An arginine just past a two-glycine turn marks the site on this target, the NrtR DNA-binding winged helix domain-containing protein from Iodobacter. The binder is an antibody Fv whose heavy chain gathers around that arginine while its light chain covers the turn and a nearby helix. All structures and effects on binding described here are computational predictions, not measurements.

Target: MMPIFCLPERFTIAQLKSVTEAIIEKPVQRKSLMHRIEVSSIFNISDEKISSGGRLAQLYSLKPGADLMNFERNLSS

Starting design: VH: QVQLQESGGDLVKPGGSLRLSCAASGFTFSSYYMNWVRQAPGKGLEWLSSISEDGSYINYADSVKGRFTISRDNAKNSLYLQMNSLRAEDTAVYYCARLRGPEPGDDEFEYWGQGTLVTVSS VL: QSALTQPPSASGSPGQSVTISCTGTSSDILVYFTVSWYQQHPGKAPKLMIYENSERPSGVPDRFSGSKSGNTASLTVSGLQAEDEADYFCSSARIYTGYVFGGGTKLTVL

In silico complex, binder last:
Amino acid sequence: MMPIFCLPERFTIAQLKSVTEAIIEKPVQRKSLMHRIEVSSIFNISDEKISSGGRLAQLYSLKPGADLMNFERNLSS
Amino acid sequence: QVQLQESGGDLVKPGGSLRLSCAASGFTFSSYYMNWVRQAPGKGLEWLSSISEDGSYINYADSVKGRFTISRDNAKNSLYLQMNSLRAEDTAVYYCARLRGPEPGDDEFEYWGQGTLVTVSS
Amino acid sequence: QSALTQPPSASGSPGQSVTISCTGTSSDILVYFTVSWYQQHPGKAPKLMIYENSERPSGVPDRFSGSKSGNTASLTVSGLQAEDEADYFCSSARIYTGYVFGGGTKLTVL
Repeated sequence: MMPIFCLPERFTIAQLKSVTEAIIEKPVQRKSLMHRIEVSSIFNISDEKISSGGRLAQLYSLKPGADLMNFERNLSS
Repeated sequence: QVQLQESGGDLVKPGGSLRLSCAASGFTFSSYYMNWVRQAPGKGLEWLSSISEDGSYINYADSVKGRFTISRDNAKNSLYLQMNSLRAEDTAVYYCARLRGPEPGDDEFEYWGQGTLVTVSS
Repeated sequence: QSALTQPPSASGSPGQSVTISCTGTSSDILVYFTVSWYQQHPGKAPKLMIYENSERPSGVPDRFSGSKSGNTASLTVSGLQAEDEADYFCSSARIYTGYVFGGGTKLTVL
């Protein structure tokens, strides 16, 4: 079962990595994911940060109309 | 290379106080979040607290919030844990630990000290 | 408050493979979080064996492998050796509540 509906509206890099790996069924390197986020233009960087583990972590969101499935399919290629 | 060395563990009575230290070397101390993790004898690991690079962001586990205070001195490459109102359940080996890297997502404890034993007993 | 659930013990003979599970709960679902694994020999500090579900730090042999499927993470130790006898803990960074560790699994080499 693909957990496409499990990603929250705002999310950390770790959450995006975990959900993406479940969808494409392949490991994804966090640094590669960060680079793809920067070049893809489908994500917003939130002004808000969240506690993840003991660390303050950046939150991201999808822009309106963004195609997360297409983004994730392109990672698997 | 990376080295962490805890000190200050002792036998104390319930209600007492103790200050732990951790000396760091082999890395740029001021670039990393630092952490305390403890382990009661024969038990699992429990994260206690984290402190950011410049000390501006601090988190505590609920079990120690209000009783323990984490601090750091970057000029001395040192991490501290002030423990007040100690209880029998605080008996444990206390580790200082550094995460795998300085970047978000490097949230694994790759470097640990040897631990220092705190015993809280009447 | 829910913790990561591990079996308390596991065992295998030299040369065999053993898999240790780490399961989240309905309130602590691992789909959103990466899992790491630590090995701890008696009297020693924990050693990081697996991070980000399946990655190995430098110096960890490739007979240690990690995976995650749904709400369960797994550590597999293949080609079991006597020095693999230790406690193994899974861990995950959580939102707002810090780092969570599983209760640990004592691996015995028979």

Numbering is sequential along each chain, and binder residues are labelled heavy or light. Each mutant carries one swap and is compared with the parent, the best design up to that point.

The first mutant has lysine in place of light Arg94, a CDR-L3 residue that makes a backbone-to-backbone hydrogen bond with target Gly53. The swap is expected to leave binding about as it is, and the parent stays. Lysine makes the same bond, which needs no particular side chain.

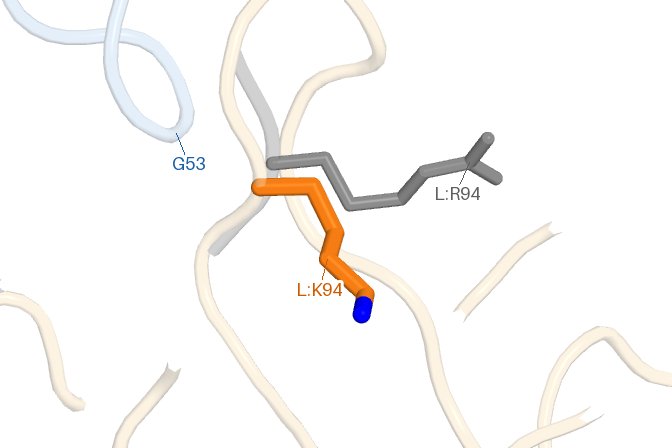
Lysine in place of light Arg94 beside target Gly53, with the old side chain gray, the new one orange and the target blue. Only one of the repeated predictions is pictured each time, with dashes for its possible hydrogen bonds; only those that persist from model to model count as bonds in the text.

Heavy Ser50, in CDR-H2, rests against target Gly54. With arginine in its place, predicted affinity is far lower, and the swap is dropped. The mutant has no reliably modelled pose, but a long, charged side chain probably cannot fit so close to the turn.

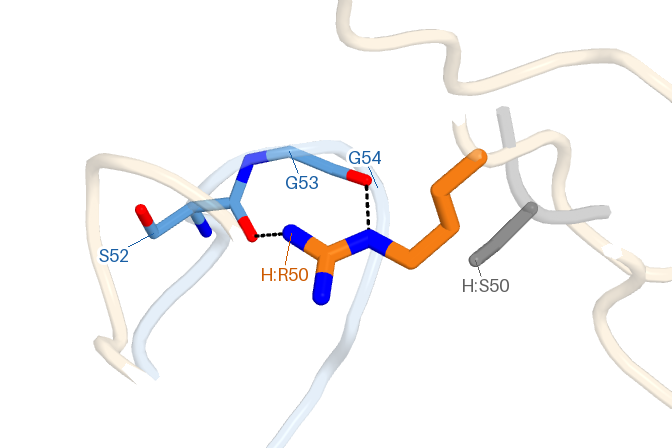
Arginine in place of heavy Ser50, with target Ser52, Gly53 and Gly54.

Heavy Asp106, in CDR-H3, forms a salt bridge with target Arg30 and a backbone hydrogen bond to target Arg55. Glutamine in its place yields a binder predicted to grip about as firmly as the parent, which is retained. Glutamine only grazes Arg55, but an unfavorable approach of heavy Arg100 to Arg30 also disappears, perhaps offsetting the lost bonds.

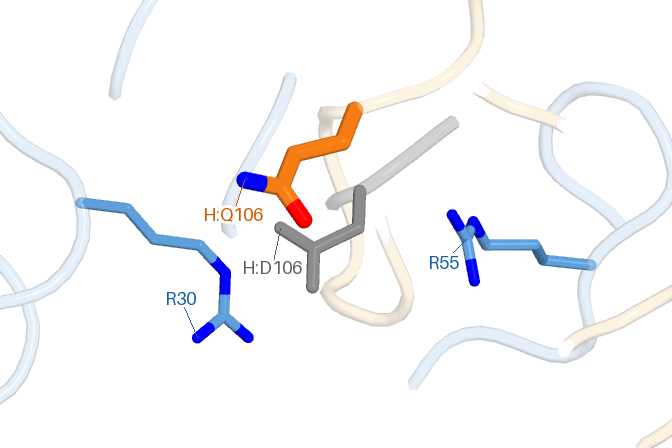
Glutamine in place of heavy Asp106, with target Arg30 and Arg55.

Threonine in place of heavy Ser50 adds a methyl group to the residue lying against target Gly54. The modelled interaction keeps roughly the parent's strength, and serine stays. Threonine still touches Gly54 while heavy Tyr33 ceases to, suggesting that the extra bulk merely trades one contact for another.

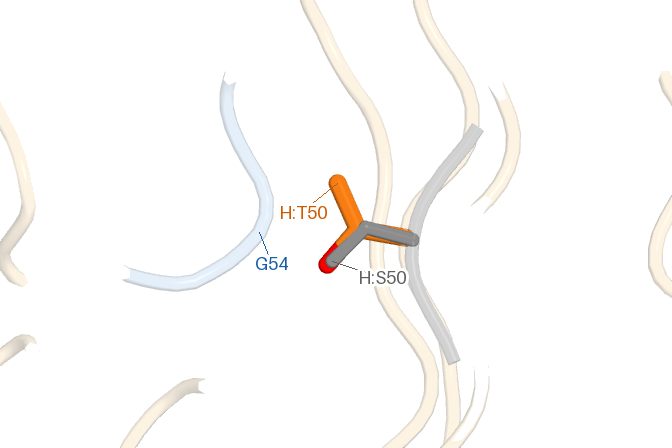
Threonine in place of heavy Ser50, with target Gly54.

Aspartate in place of heavy Glu103 shortens a CDR-H3 residue that only brushes target Arg30 and Arg55. Calculations indicate that the swap is essentially neutral toward complex formation, and it is not kept. The aspartate's backbone hydrogen-bonds to Arg55, apparently with little net benefit.

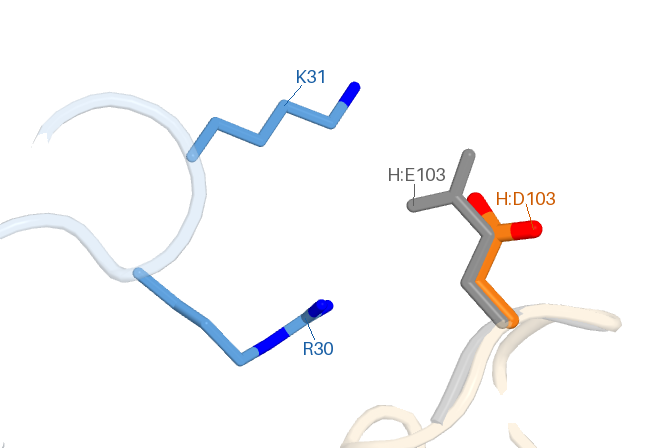
Aspartate in place of heavy Glu103, with target Arg30 and Lys31.

Light Tyr96, in CDR-L3, lies on target Ile50 and pairs its backbone with that of target Ser51. Phenylalanine in its place is expected to weaken binding, so tyrosine stays. Phenylalanine preserves both contacts and adds packing against Ser51, so the contacts do not explain the cost of removing the hydroxyl.

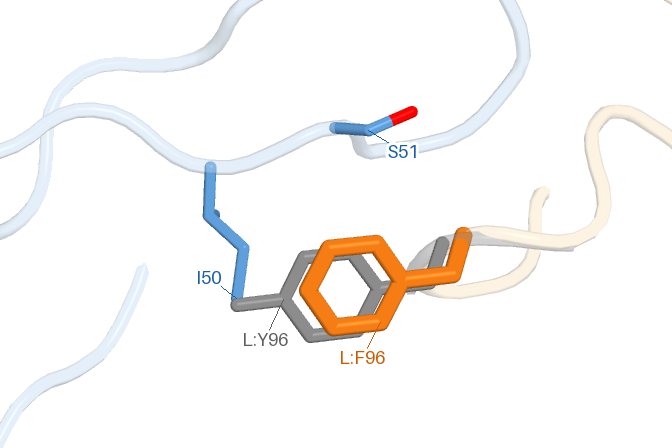
Phenylalanine in place of light Tyr96, with target Ile50 and Ser51.

Leucine in place of light Arg94 removes the charge from the residue whose backbone bonds to target Gly53. After the swap, computed affinity is about the same, and the parent stands. That bond persists, while heavy Asn59 exchanges its hydrogen bond to target Gly54 for packing. As with lysine, the main chain seems to be what matters.

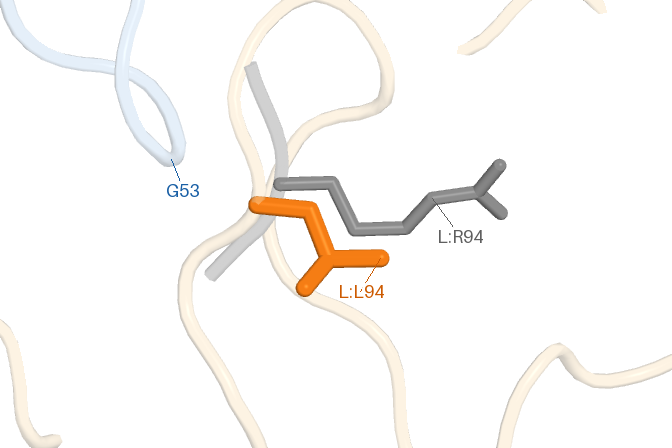
Leucine in place of light Arg94, with target Gly53.

Heavy Gly105, in CDR-H3, has only a glancing contact with target Arg30. Asparagine in its place yields a binder predicted to hold less firmly, and is set aside. It packs against Arg30 and bonds to it through its backbone, but heavy Pro102 loses its backbone bond to target Arg55. Despite other added contacts, the loop may need glycine's flexibility to sit well around Arg55.

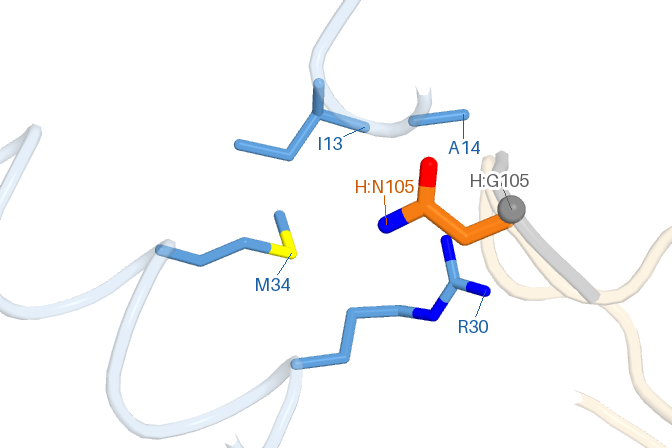
Asparagine in place of heavy Gly105, with target Ile13, Ala14, Arg30 and Met34.

Tyrosine in place of light Thr34 enlarges a CDR-L1 residue whose only contact is a backbone hydrogen bond to target Ser18. The modelled interaction gains strength, and this mutant becomes the parent. Tyrosine lies along the target helix on Lys17, Ser18 and Glu21 and hydrogen-bonds to Lys17 and Glu21. That added reach probably outweighs the bonds heavy Asn59 loses to target Ser51 and Gly54.

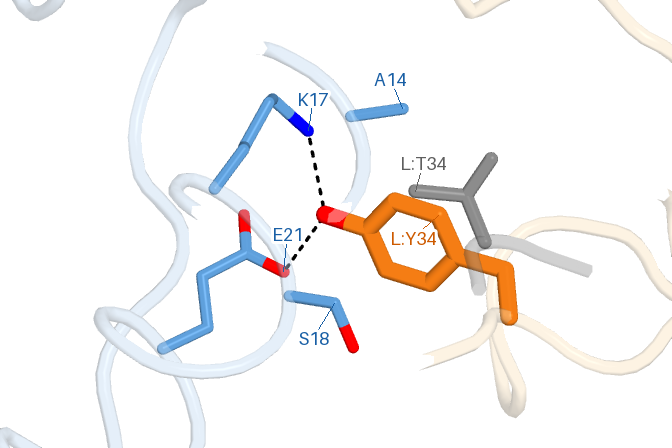
Tyrosine in place of light Thr34, with target Ala14, Lys17, Ser18 and Glu21.

Valine in place of light Tyr32 removes a CDR-L1 ring that contacts target Cys6, Pro8 and Val19, along with a hydrogen bond to the Cys6 backbone. Calculations indicate that the swap favors complex formation, and it is carried forward. Valine sits against target Cys6, Gln15 and Val19. Light Val31 now also reaches Cys6, heavy Asn59 regains its bond to target Ser51, and heavy Glu103 packs against target Arg30. A compact hydrophobic residue may let the Fv settle more closely on this largely nonpolar patch.

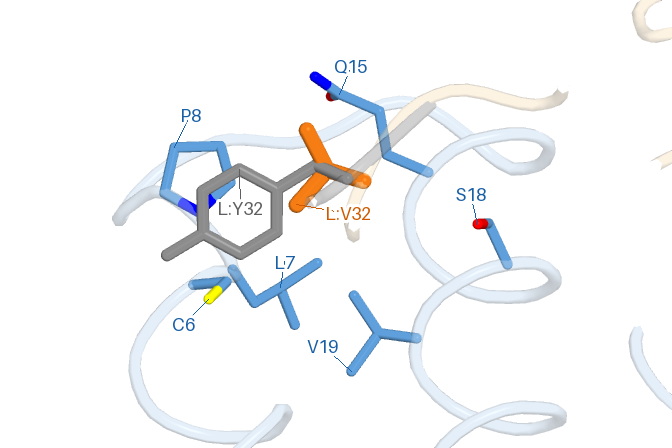
Valine in place of light Tyr32, with target Cys6, Pro8, Gln15 and Val19.

Light Tyr34 now packs against and hydrogen-bonds to target Lys17, Ser18 and Glu21. Tryptophan in its place is expected to weaken binding greatly, and tyrosine stays. The larger ring touches target Ala14, Lys17 and Arg30 but makes none of those hydrogen bonds, and light Val31 loses contact with target Pro3. Aromatic bulk alone seems a poor match for this polar helix face.

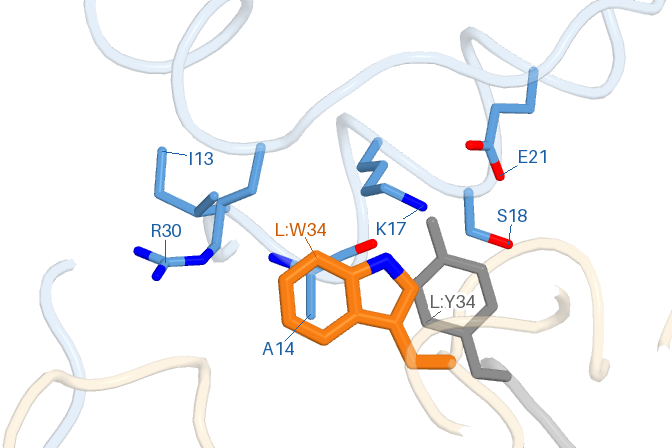
Tryptophan in place of light Tyr34, with target Ala14, Lys17, Ser18, Glu21 and Arg30.

Valine in place of light Ala93 enlarges a CDR-L3 residue that scarcely reaches target Gly53. After the swap, predicted affinity is about the same, and the parent is unchanged. Valine gains a contact with target Ser52 while heavy Asp106 loses its backbone bond to target Arg55, and the two effects may cancel.

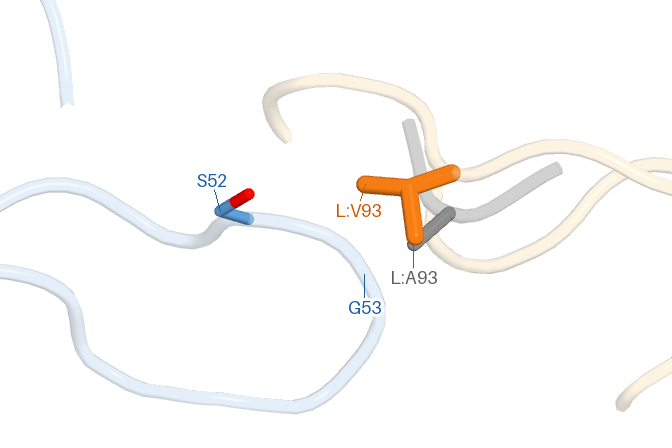
Valine in place of light Ala93, with target Ser52 and Gly53.

Threonine in place of light Ala93 brings a polar branch to the same marginal contact with target Gly53. It yields a binder predicted to grip less firmly, and is discarded. Threonine packs against Gly53, and heavy Asp106 again loses its bond to target Arg55. Heavy Tyr57 also leaves Arg55, and the salt bridge to target Arg30 passes from heavy Glu103 to Asp106. Since the similarly sized valine is tolerated, polarity or this wider rearrangement is a likelier cause than bulk.

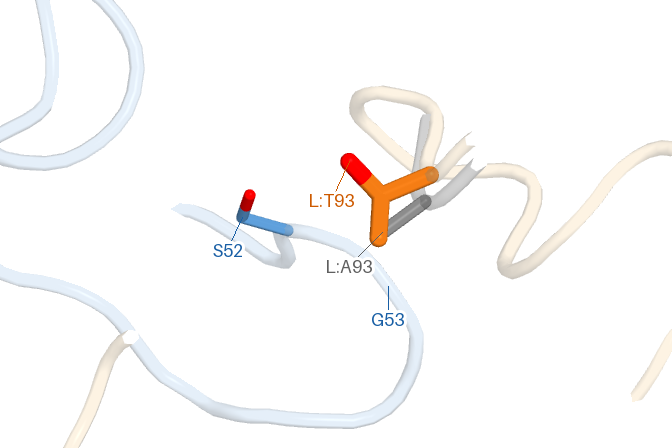
Threonine in place of light Ala93, with target Ser52 and Gly53.

Glutamine in place of light Tyr34 puts a flexible amide where the ring engages target Lys17, Ser18 and Glu21. The computed interaction keeps about the strength of the parent, which stays. Glutamine hydrogen-bonds to Lys17 and Ser18 and packs against Lys17, while heavy Asp106 and light Glu52 replace heavy Glu103 in pairing with target Arg30. Neither the ring nor the Glu21 contact therefore appears essential.

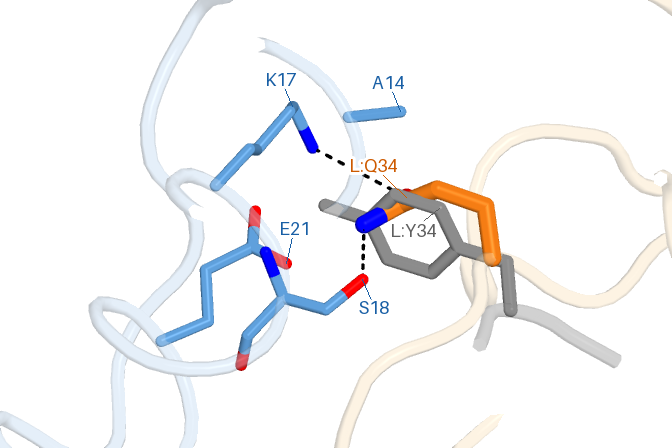
Glutamine in place of light Tyr34, with target Ala14, Lys17, Ser18 and Glu21.

Asparagine in place of light Tyr34 offers a shorter amide to the same three helix residues. Calculations indicate that it strongly disfavors complex formation, and it is not kept. Asparagine bonds only to target Ser18. The salt bridges gained at target Arg30 match those of the glutamine mutant, so failure to reach target Lys17 is the likely difference.

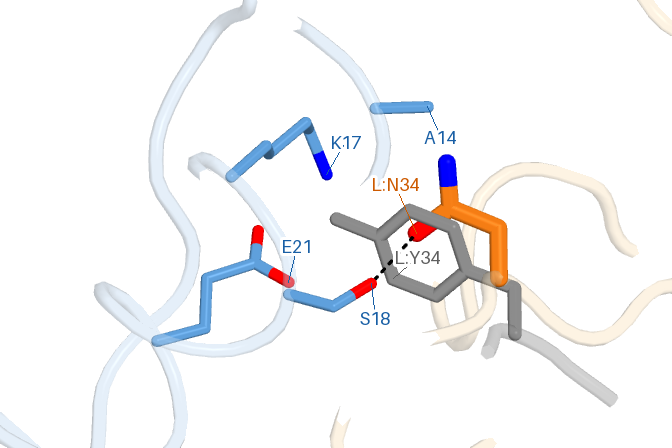
Asparagine in place of light Tyr34, with target Ala14, Lys17, Ser18 and Glu21.

Light Val31, in CDR-L1, rests on target Pro3 and Cys6 and bonds through its backbone to target Ser18. Leucine in its place is expected to leave binding much as it is, and valine stays. Leucine reproduces these contacts, although light Val32 no longer touches target Gln15. Either aliphatic side chain seems to suit this patch.

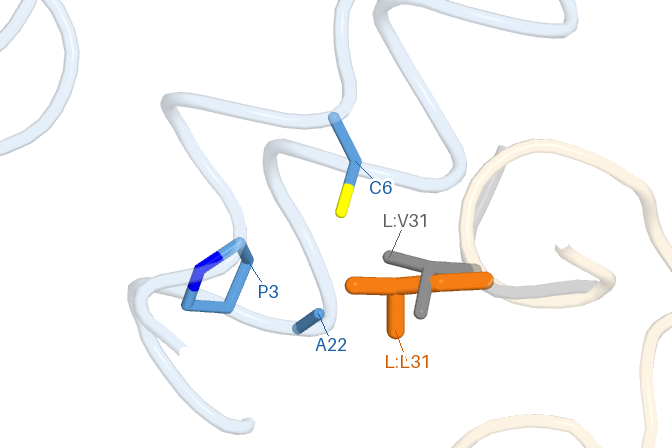
Leucine in place of light Val31, with target Pro3, Cys6 and Ala22.

Arginine in place of heavy Ser50, the neighbor of target Gly54, is next applied to the parent carrying light Val32 and Tyr34. After the swap, predicted affinity is far lower, and serine stays. Again no dependable pose emerges, consistent with crowding at the turn that the light-chain swaps do not relieve.

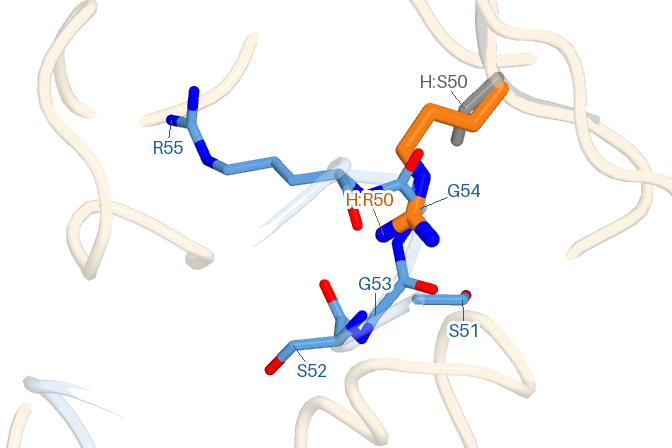
Arginine in place of heavy Ser50, laid onto the earlier design's pose, with target Ser51 through Arg55.

Heavy Pro104, in CDR-H3, only skims target Arg30 and Arg55 in the parent. Glutamate in its place yields a binder predicted to grip more firmly, and the swap is kept. Glutamate forms a salt bridge and a backbone hydrogen bond with Arg30, bonds to target Thr12 and the backbone of target Ala14, and packs against Ala14 and target Ala57. The gain plausibly comes from an acid long enough to reach both a positive charge and nearby hydrogen-bond donors.

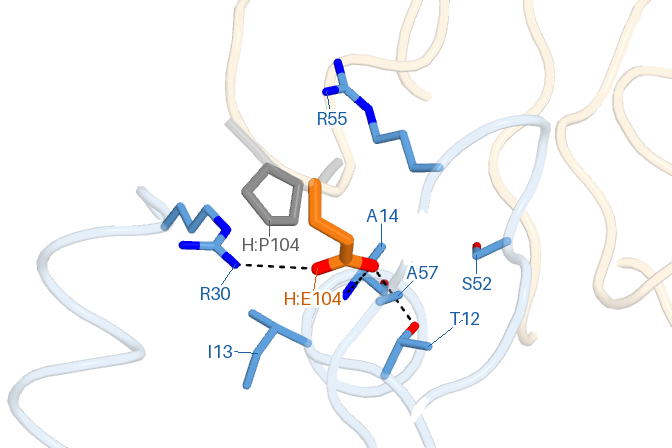
Glutamate in place of heavy Pro104, with target Thr12, Ala14, Arg30, Arg55 and Ala57.

This mutant is the best design overall, combining tyrosine in place of light Thr34, valine in place of light Tyr32 and glutamate in place of heavy Pro104. It is predicted to bind far better than the starting design, and its interface is modelled with confidence.

Final design: VH: QVQLQESGGDLVKPGGSLRLSCAASGFTFSSYYMNWVRQAPGKGLEWLSSISEDGSYINYADSVKGRFTISRDNAKNSLYLQMNSLRAEDTAVYYCARLRGPEEGDDEFEYWGQGTLVTVSS VL: QSALTQPPSASGSPGQSVTISCTGTSSDILVVFYVSWYQQHPGKAPKLMIYENSERPSGVPDRFSGSKSGNTASLTVSGLQAEDEADYFCSSARIYTGYVFGGGTKLTVL

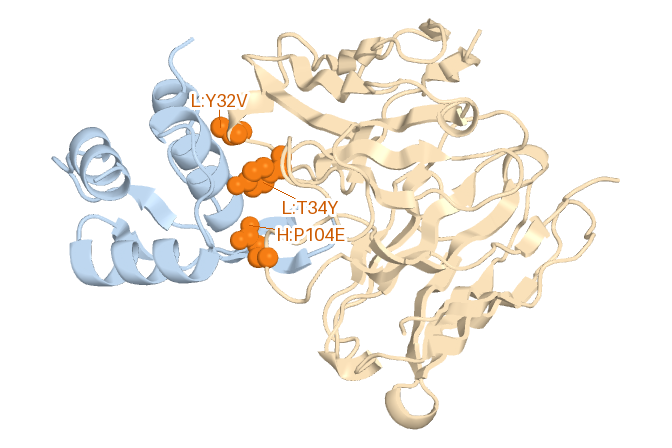
The whole final complex, with the target pale blue, the binder pale orange and the side chains that differ from the start as orange spheres.

The predictions favor a binder that encloses target Arg55 and fits closely over the preceding turn. Heavy Tyr33 and Tyr57 pack against the arginine, heavy Asp107 pairs with its charge, and the CDR-H3 backbone supplies hydrogen bonds. Light Ile95, Tyr96 and Tyr99 cover target Ile50 through Gly54, with tyrosine preferred to phenylalanine at light 96. Light 94 works through its backbone and accepts arginine, lysine or leucine.

On the helical side, the predictions favor aliphatic residues at light 31 and 32 around target Cys6, and a side chain at light 34 that can hydrogen-bond to target Lys17 while keeping contact with Ser18, as tyrosine and glutamine do. They also favor glutamate at heavy 104, linking target Arg30 with Thr12 and Ala14.

The same predictions argue for keeping heavy 50 small, as serine or threonine, and heavy 105 as glycine rather than asparagine. They count against threonine at light 93 and, most strongly, against arginine at heavy 50 and tryptophan or asparagine at light 34.